# Changing a minibinder against a SaV-like protein

The target was a SaV-like protein from Caudoviricetes.

Target sequence: MSDTKPRPLSQIARDIGNDWGAKMSPYARPYWLAMLELQTINDKYHWDNAHDVVLRFLCNANAWRGPIARAVKLELKQIANIK

Starting binder sequence: SAKEVKKELREAKGSSEFLKILFKYIMENAKDKKLLKQVKKVRKIAKKKNDPILERAMEIIEGFLKGKGKLPPASLLVIFQHPERDKIVEILFN

Backbone model:
């Protein structure tokens, strides 16, 4: 792991929206919307936390494909410490 | 009261307020068998209307009420964004 600070989740979410766009699965969309409001993996989202938001986004993002999707999914897995 | 919660949800100004109010009333009625019954009713309606996104949201709430899982706040956004939001709320809290 690098000592450098991870990108804000809101910035990653903007990249997700730009790449996946109108084709975004409606099952993933609520978690994407939540990520737009989050900065670090330790932030809270109402009575939940950013880690669970990221996990649920990834669980619903199987249909999102391509080199940007692969890179962003890896980045999110690293930030959330998901294997 | 049921009438008061439906008014608050109908008048909520945005998703944050809606989620806060909805969660509050789900928690206040979590042990009330009537809420579980109404959640199951909305799930059946969603299945009949071929609305799998709403059906999944109701399954998540049902699981939470049964002590079988978490209730992610983002999952409740499905209700806020639903074109029949007010009708869903009416059923849940009647």
């Amino acid at each position: 792991m690098s000592d450098t600070k991870p990108r804000p989740l809101s910035q990653i979410a903007r990249d997700i929206g730009n790449d996946w766009g109108a084709k975004m699965s409606p099952y993933a969309r609520p978690y994407w919307l939540a990520m737009l409001e989050l900065q670090t993996i330790n932030d809270k989202y109402h009575w939940d936390n950013a880690h669970d938001v990221v996990l649920r986004f990834l669980c619903n993002a199987n249909a999102w494909r391509g080199p940007i999707a692969r890179a962003v999914k890896l980045e999110l897995k690293q930030i959330a410490n998901i294997k | 009261s049921a009438k008061e919660v439906k008014k608050e949800l109908r008048e909520a100004k945005g998703s944050s307020e809606f989620l806060k109010i909805l969660f509050k009333y789900i928690m206040e009625n979590a042990k009330d068998k009537k809420l579980l019954k109404q959640v199951k009713k909305v799930r059946k309606i969603a299945k009949k209307k071929n609305d799998p996104i709403l059906e999944r949201a109701m399954e998540i709430i049902e699981g939470f009420l049964k002590g079988k899982g978490k209730l992610p706040p983002a999952s409740l956004l499905v209700i806020f964004q639903h074109p029949e939001r007010d009708k869903i709320v009416e059923i849940l809290f009647n």

Every structure and binding outcome here was predicted by computation, with no experimental measurement behind it.

## 1. L71P and P73S

Together, L71P and P73S probably impaired binding, by prediction. In the starting binder, loop residue L71 made a backbone hydrogen bond to target W47, while P73 in helix 5 rested against target Y45, H46, W47 and D48. The mutant could not be placed reliably on the target. Proline restricts the backbone and lacks an amide hydrogen, so it may have disturbed the binder's loop. The starting design remained the incumbent, the best design so far.

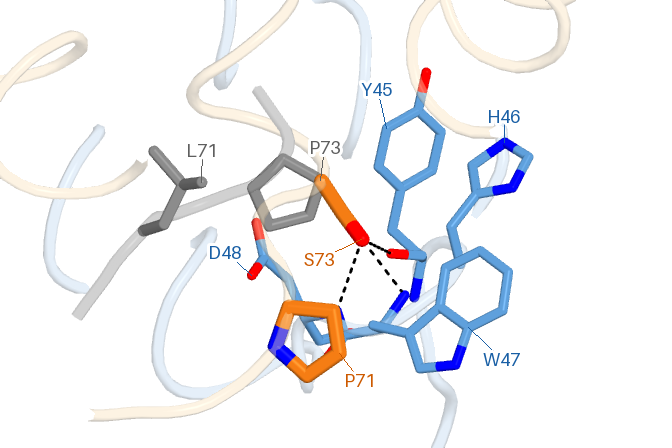
Binder changes P73S and L71P, with old side chains in gray, new ones in orange, and target Y45, H46, W47 and D48 in blue. These views use one predicted model apiece and draw its polar contacts as dashes; only those that persist from model to model count as bonds in the text.

## 2. L71M, P72Y and L77Y

Versus the incumbent, the L71M, P72Y, L77Y mutant was predicted to be much the weaker binder. Binder P72, next to the hydrogen-bonding L71, had leaned on target R56, and L77 in helix 5 had grazed target P30, L33 and Y45. No dependable complex emerged. The tyrosines may have crowded the interface, and the changes were dropped.

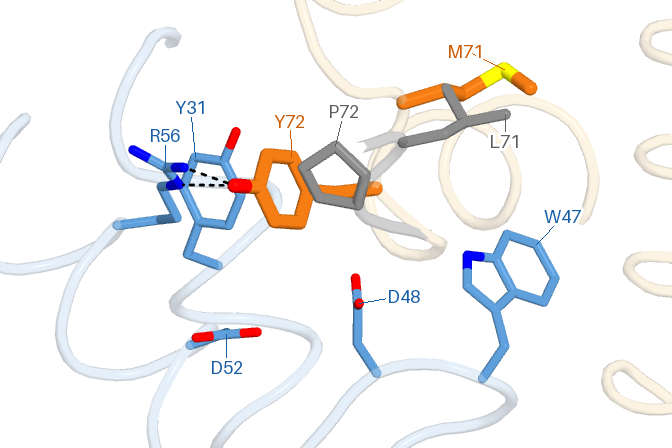
P72Y and L71M beside target Y31, W47, D48, D52 and R56.

## 3. I53W, P73H and A74M

Engineered into the incumbent, I53W, P73H and A74M greatly loosened predicted binding. Binder I53 in helix 4 had touched target P26, P73 had met the target's Y45–D48 loop, and A74 had sat against the target helix at P30 and Y31. Every replacement was larger, which suggested a lack of room, although the mutant's placement was too uncertain to show it. None was kept.

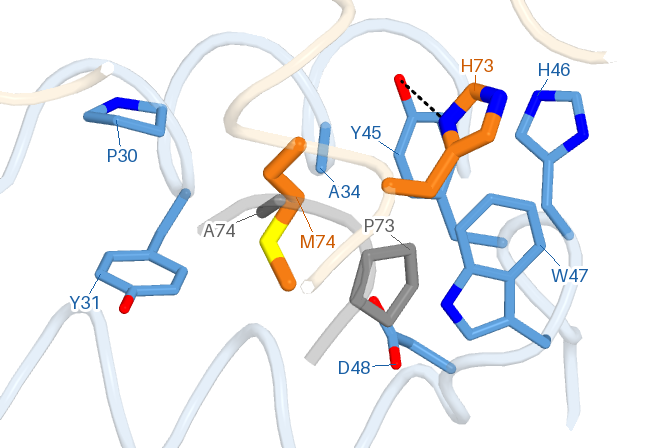
P73H and A74M with target P30, Y31, A34 and the Y45–D48 loop.

## 4. L71V and A74Q

With L71V and A74Q, the binder was expected to bind the target far less readily, and the incumbent stayed. Valine put a branch close to the backbone that had bonded to target W47. Glutamine put a long polar chain where a methyl group had met target P30 and Y31. Either could have spoiled the fit, and no trustworthy bound structure was available to inspect.

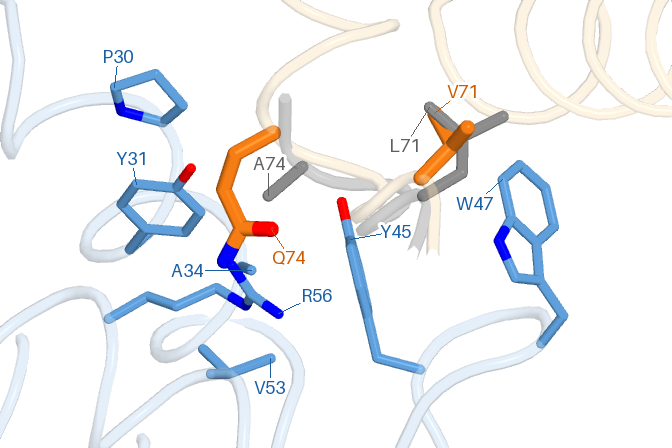
A74Q and L71V, laid onto the earlier design's pose, near target P30, Y31 and W47.

## 5. P52L, L71Y and Q81L

For this binder, P52L, L71Y and Q81L were predicted to hinder binding severely. Binder P52 in helix 4 had lain against target Y27, L71 had bonded to target W47, and Q81 in helix 5 had only brushed target L33. The mutant had no convincing position on the target, so its contacts could not explain the loss. It was set aside.

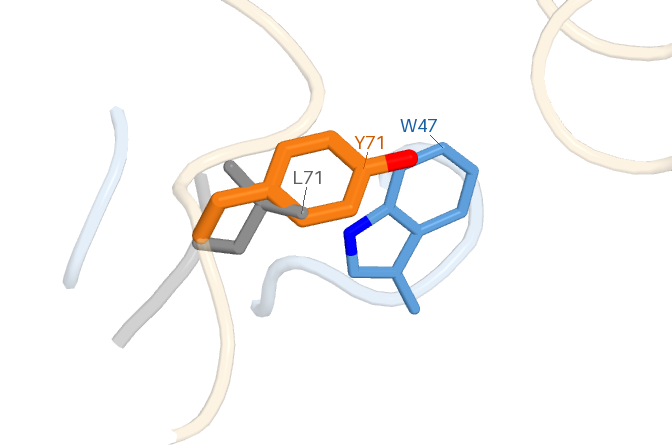
L71Y next to target W47.

## 6. P52W and I53V

P52W with I53V probably impaired binding, according to the prediction. These helix 4 neighbours had covered target Y27 and P26, respectively. Both stayed hydrophobic, but one grew and the other shrank, and the binding arrangement became uncertain. Hydrophobic character alone was apparently not enough here, and the incumbent was retained.

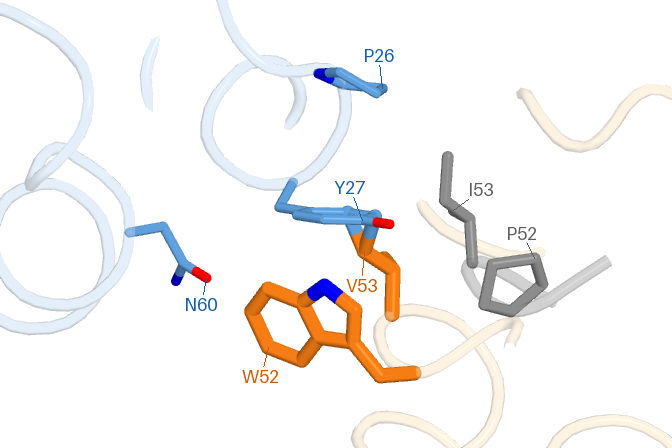
I53V and P52W near target P26, Y27 and N60.

## 7. P52F, A74F and L77V

Against the incumbent, the P52F, A74F, L77V mutant was computed to be a far weaker binder. Aromatic rings replaced the compact side chains facing target Y27, P30 and Y31, while the lightly engaged binder L77 was shortened. No reliable complex formed, and the mutant was discarded. As with methionine and glutamine, bulk at binder position 74 was a plausible cause, though not an isolated one.

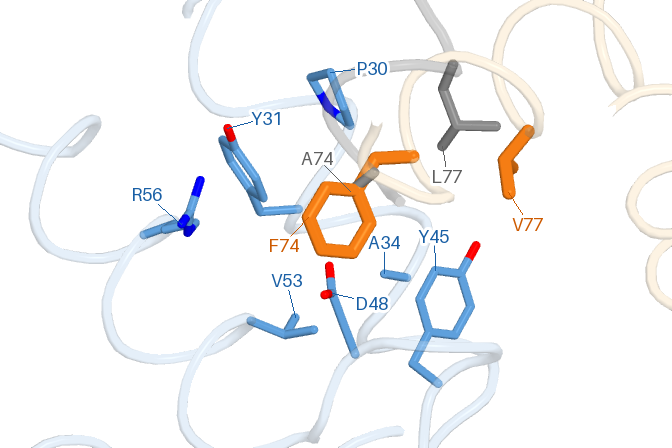
A74F and L77V among target P30, Y31, A34 and Y45.

## 8. L19G, F23V and K70E

Introduced into the incumbent, L19G, F23V and K70E loosened modelled binding. In binder helix 2, L19 had contacted target H46 and F23 had contacted target W47, while loop residue K70 had formed a salt bridge with target D52. The mutant's position was unresolved, but less hydrophobic surface and an acid facing another acid could both have contributed. The incumbent stood.

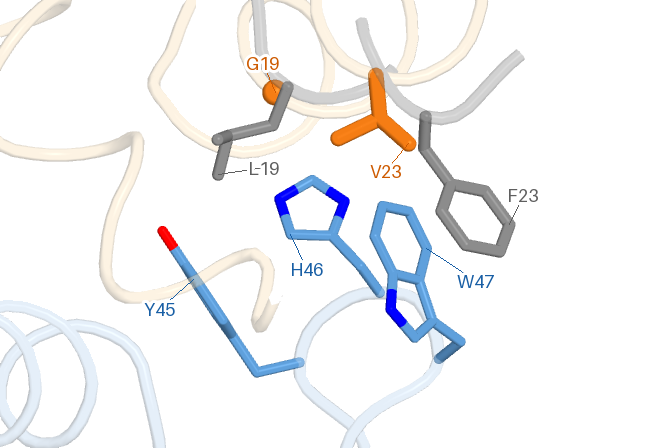
L19G and F23V opposite target Y45, H46 and W47.

## 9. I53E

Carrying I53E, the binder was predicted to bind the target far more readily. Isoleucine had rested on target P26, whereas glutamate formed a salt bridge with target R29 and lay against target P30. Because this change came alone, the gain belonged to it, most likely through pairing a flexible, negatively charged side chain with the positive arginine. This mutant became the incumbent.

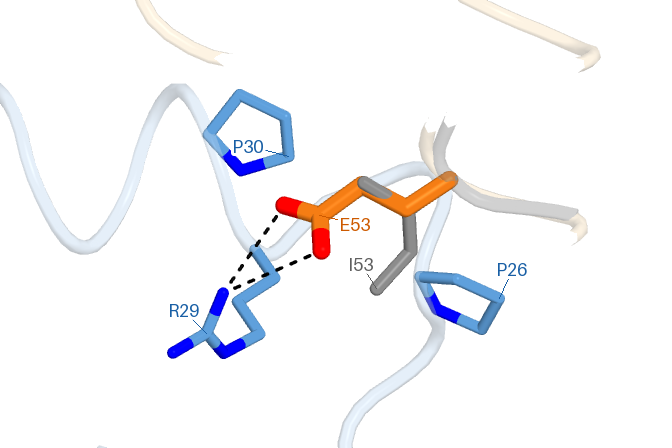
I53E with target P26, R29 and P30, the old binder laid onto the new pose.

## 10. S16H and L19N

In this binder, S16H and L19N strongly hindered predicted binding. In helix 2, H16 pressed on target H46, which serine had scarcely reached, and N19 kept leucine's contact with the same residue. Binder L77 gained contact with target L33, but binder K70 came near the like-charged target R56. That repulsion, or the cost of shielding a polar asparagine from water, may have outweighed the added packing. Neither change was kept.

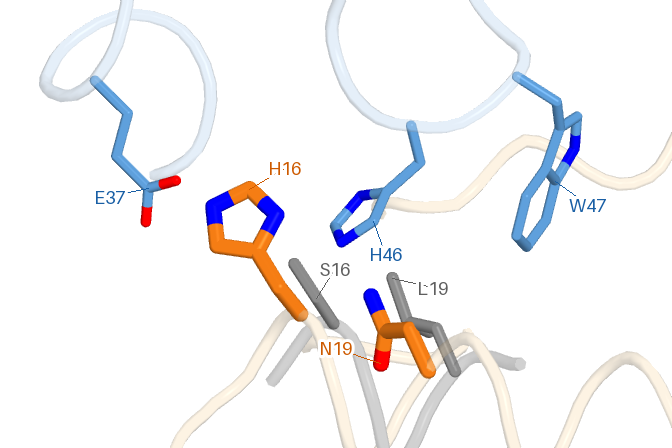
L19N and S16H beside target E37, H46 and W47.

## 11. F23W and A74L

F23W with A74L probably impaired binding, and the predicted loss was large. Both enlarged binder side chains that already touched the target, F23 at target W47 and A74 at target P30 and Y31. The mutant could not be positioned with confidence, which again fitted the idea of little spare room around A74. The I53E design remained the incumbent.

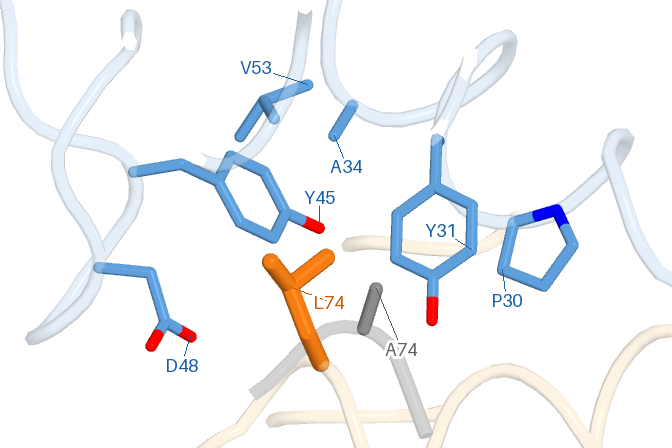
A74L among target P30, Y31, A34, Y45, D48 and V53.

## 12. L19K and F23D

Compared with the incumbent, the L19K, F23D mutant was expected to be much the weaker binder. Charged groups replaced the hydrophobic helix 2 side chains that had met target H46 and W47, and no credible bound arrangement remained. Burying a charge without a partner is costly, which may have been the problem. The pair was dropped.

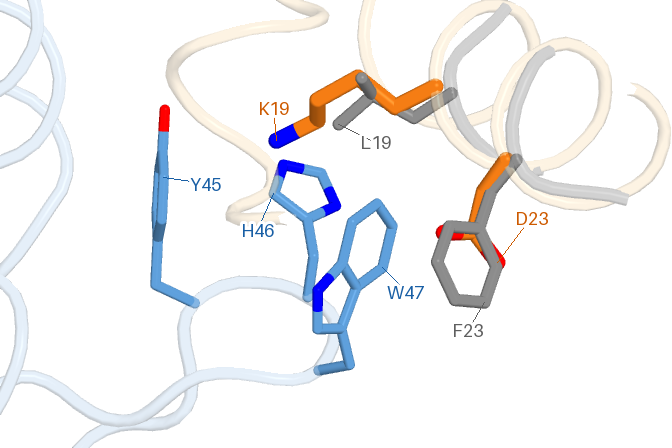
L19K and F23D, laid onto the earlier design's pose, facing target Y45, H46 and W47.

## 13. L19S, P72E and L77W

Built into the incumbent, L19S, P72E and L77W sharply loosened computed binding. Binder L19 had touched target H46, P72 had touched target R56, and L77 had skimmed target Y45 and H46. Glutamate might in principle have paired with that arginine, but the complex was too uncertain to tell. Another polar residue at 19 and added bulk at 77 were among the possible causes, and nothing was carried forward.

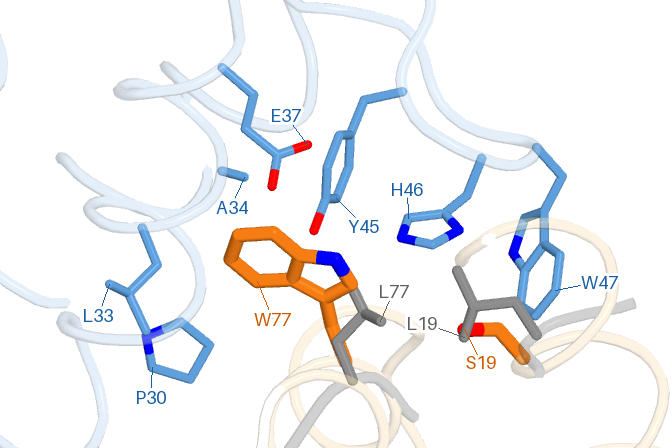
L77W and L19S near target L33, Y45, H46 and W47.

## 14. P73Y and L77F

With P73Y and L77F, the modelled binder bound the target much less readily. Y73 still lay along target Y45, H46 and W47 and made a backbone hydrogen bond to target D48, while F77 reached target L33. Elsewhere, binder K20 met target W47, but L19 lost target H46. Binder P52 shifted from target P26 to Y27, and binder E53 from target P30 to P26. The larger rings seemed to have displaced the binder into a poorer fit, and they were not retained.

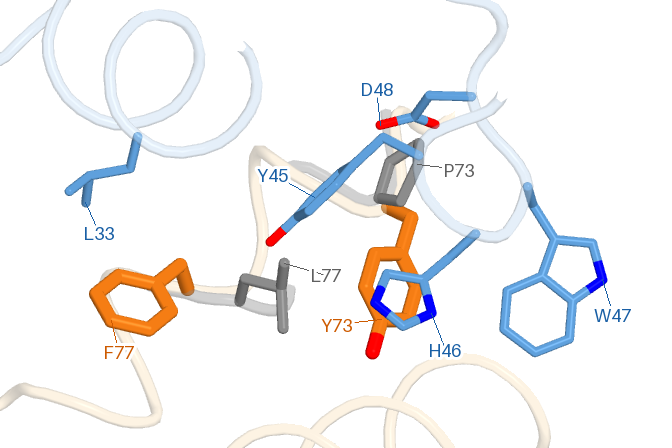
P73Y and L77F against target L33 and the Y45–D48 loop.

## 15. L19I, K20E and P73A

For this binder, L19I, K20E and P73A were predicted to help binding. I19 spanned target Y45, H46 and W47, where leucine had met only H46. E20 touched and hydrogen-bonded to target H46, whereas lysine had made no lasting contact. A73 stayed against the target loop and formed a backbone hydrogen bond to target D48, as did binder A74. Binder E53 and L77 also gained packing against target R29 and L33, respectively.

The small alanine may have let helix 5 settle more comfortably, but no single change could be credited. All three joined I53E in the new incumbent.

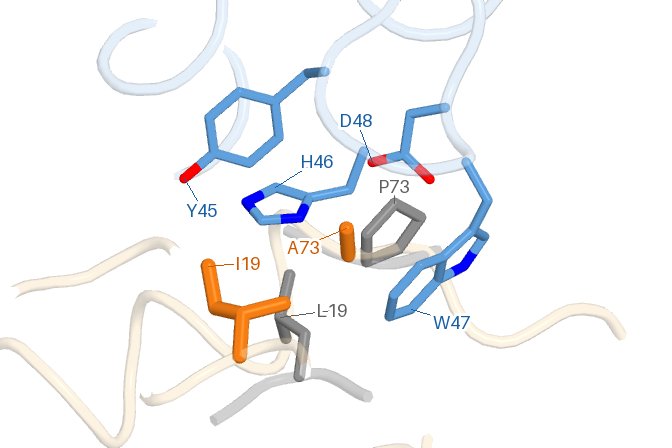
P73A and L19I with target Y45, H46, W47 and D48.

## 16. F23G and S75Q

F23G with S75Q probably improved binding, as computed. In helix 5, serine had hardly reached target Y31, but the longer glutamine hydrogen-bonded to it and lay against both it and target P30. Glycine gave up most of F23's contact with target W47, yet binder M27 and L71 now packed against that tryptophan. Binder A74 lost its backbone bond to target D48.

Glutamine's reach and the repacking around the tryptophan could each have helped, and their effects were not separated. Both changes entered the incumbent.

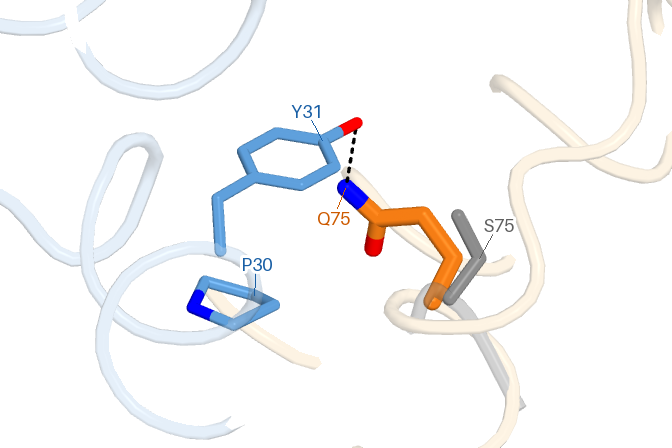
S75Q beside target P30 and Y31.

## 17. E53P, P72D and A73F

Versus the incumbent, the E53P, P72D, A73F mutant was predicted to be a far weaker binder. P53 still touched target P26 but lost the salt bridge to target R29. D72 gained a hydrogen bond to target Y31 and a salt bridge with target R56, although it sat near the negative target D48. F73 kept alanine's loop contacts, and the binder's own R56 bonded to target N60.

Meanwhile, target W47 lost its packing with binder I19 and its backbone bond with binder L71, and binder P52 left target P26. The new polar contacts apparently could not repay these losses, so the incumbent stayed.

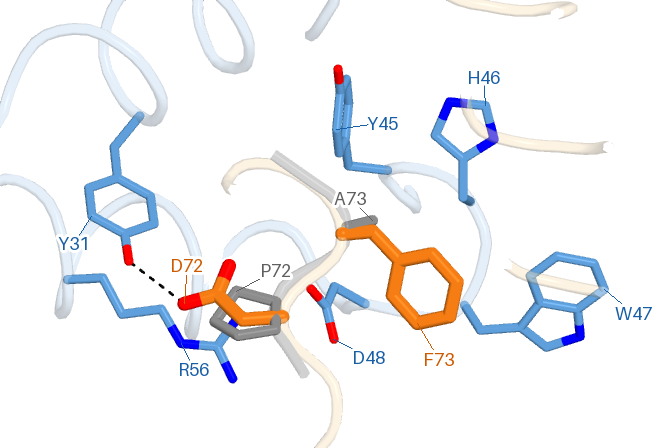
A73F and P72D with target Y31, R56 and the Y45–D48 loop.

## 18. M27V

Engineered into the incumbent, M27V roughly preserved predicted binding. The shorter valine in helix 2 lost methionine's contact with target W47, and binder L71 also stopped packing there. In exchange, binder A74 touched target Y45 and regained its backbone bond to target D48. These shifts may have balanced out, and with no clear advantage to valine, M27 was kept.

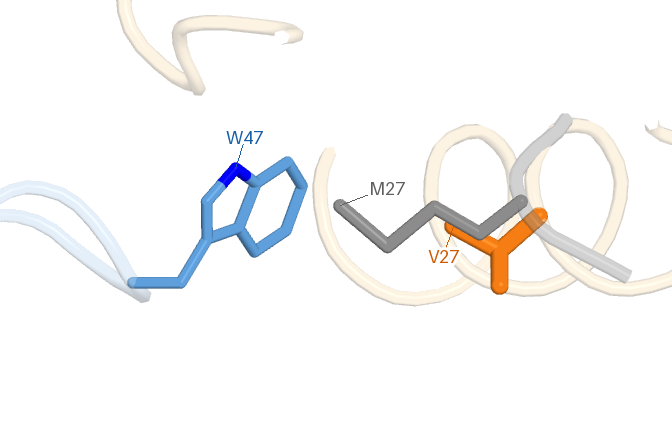
M27V near target W47.

## 19. E53F and I60E

Bearing E53F and I60E, the binder was expected to bind the target far less readily. F53 lay against target P26 and R29 but could not form glutamate's salt bridge. Binder position 60 stayed peripheral, grazing target R56 instead of Y31. Binder K70 gained a salt bridge with target D52, which did not rescue the mutant. Losing the charge pair with target R29 was the likeliest cause, though I60E could have contributed, and neither change was adopted.

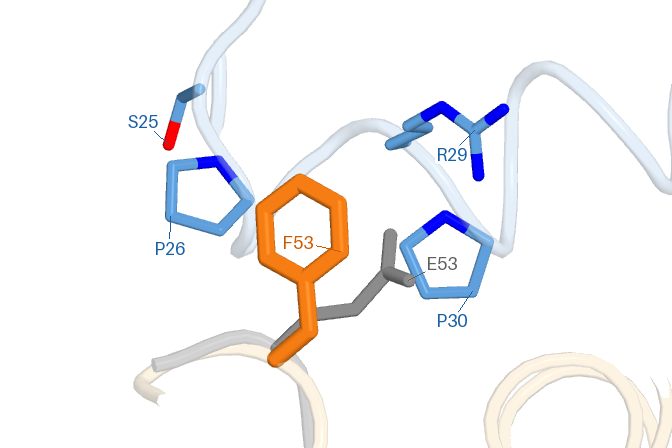
E53F beside target S25, P26, R29 and P30.

## What the predictions favored

The best design overall was mutant 16, which carried L19I, K20E, F23G, I53E, P73A and S75Q. It was predicted to bind far better than the start, with a confidently modelled interface.

Final binder sequence: SAKEVKKELREAKGSSEFIEILGKYIMENAKDKKLLKQVKKVRKIAKKKNDPELERAMEIIEGFLKGKGKLPAAQLLVIFQHPERDKIVEILFN

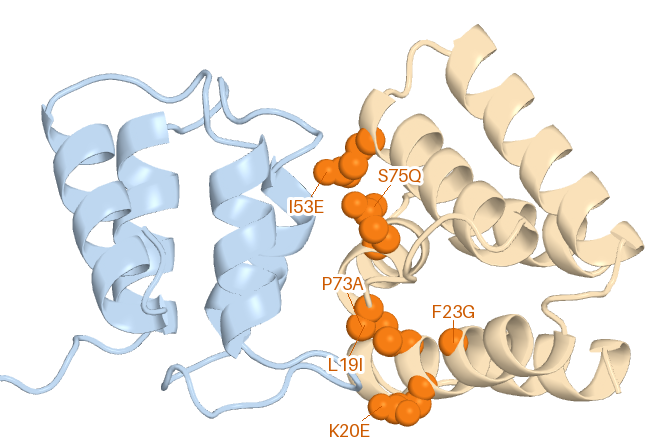
The whole final complex, with the target in pale blue, the binder in pale orange, and side chains that differ from the start as orange spheres.

The clearest preference was for glutamate at binder position 53, paired with target R29. It was the only gain traced to a single change, and both mutants that removed it fared far worse.

At the target's Y45–D48 loop, the predictions favored hydrophobic packing supported by hydrogen bonds. Binder I19 and A73 lay along the loop, with M27, L71 and L76 against target W47. Binder E20 bonded to target H46, and backbone bonds linked binder L71 and A73 to target W47 and D48. The best design needed no ring at binder position 23, and position 27 tolerated valine.

Around target P30 and Y31, the favored arrangement was a small alanine at binder position 74 beside a hydrogen-bonding glutamine at 75. Binder P72 and V78 added nonpolar contact there, and L77 reached target L33. Binder P52 and R56 covered the neighbouring target P26 and Y27.

The predictions disfavored mutants with larger residues at binder position 74, aromatic rings at 73 or 77, glycine or polar residues at 19, or replacements for P52, L71 or P72. Those changes always came with others, so each warning remained an inference. Added contacts alone did not ensure stronger predicted binding: the favored design combined a well-placed acid opposite target R29, hydrophobic cover for target W47, and small side chains at binder positions 73 and 74.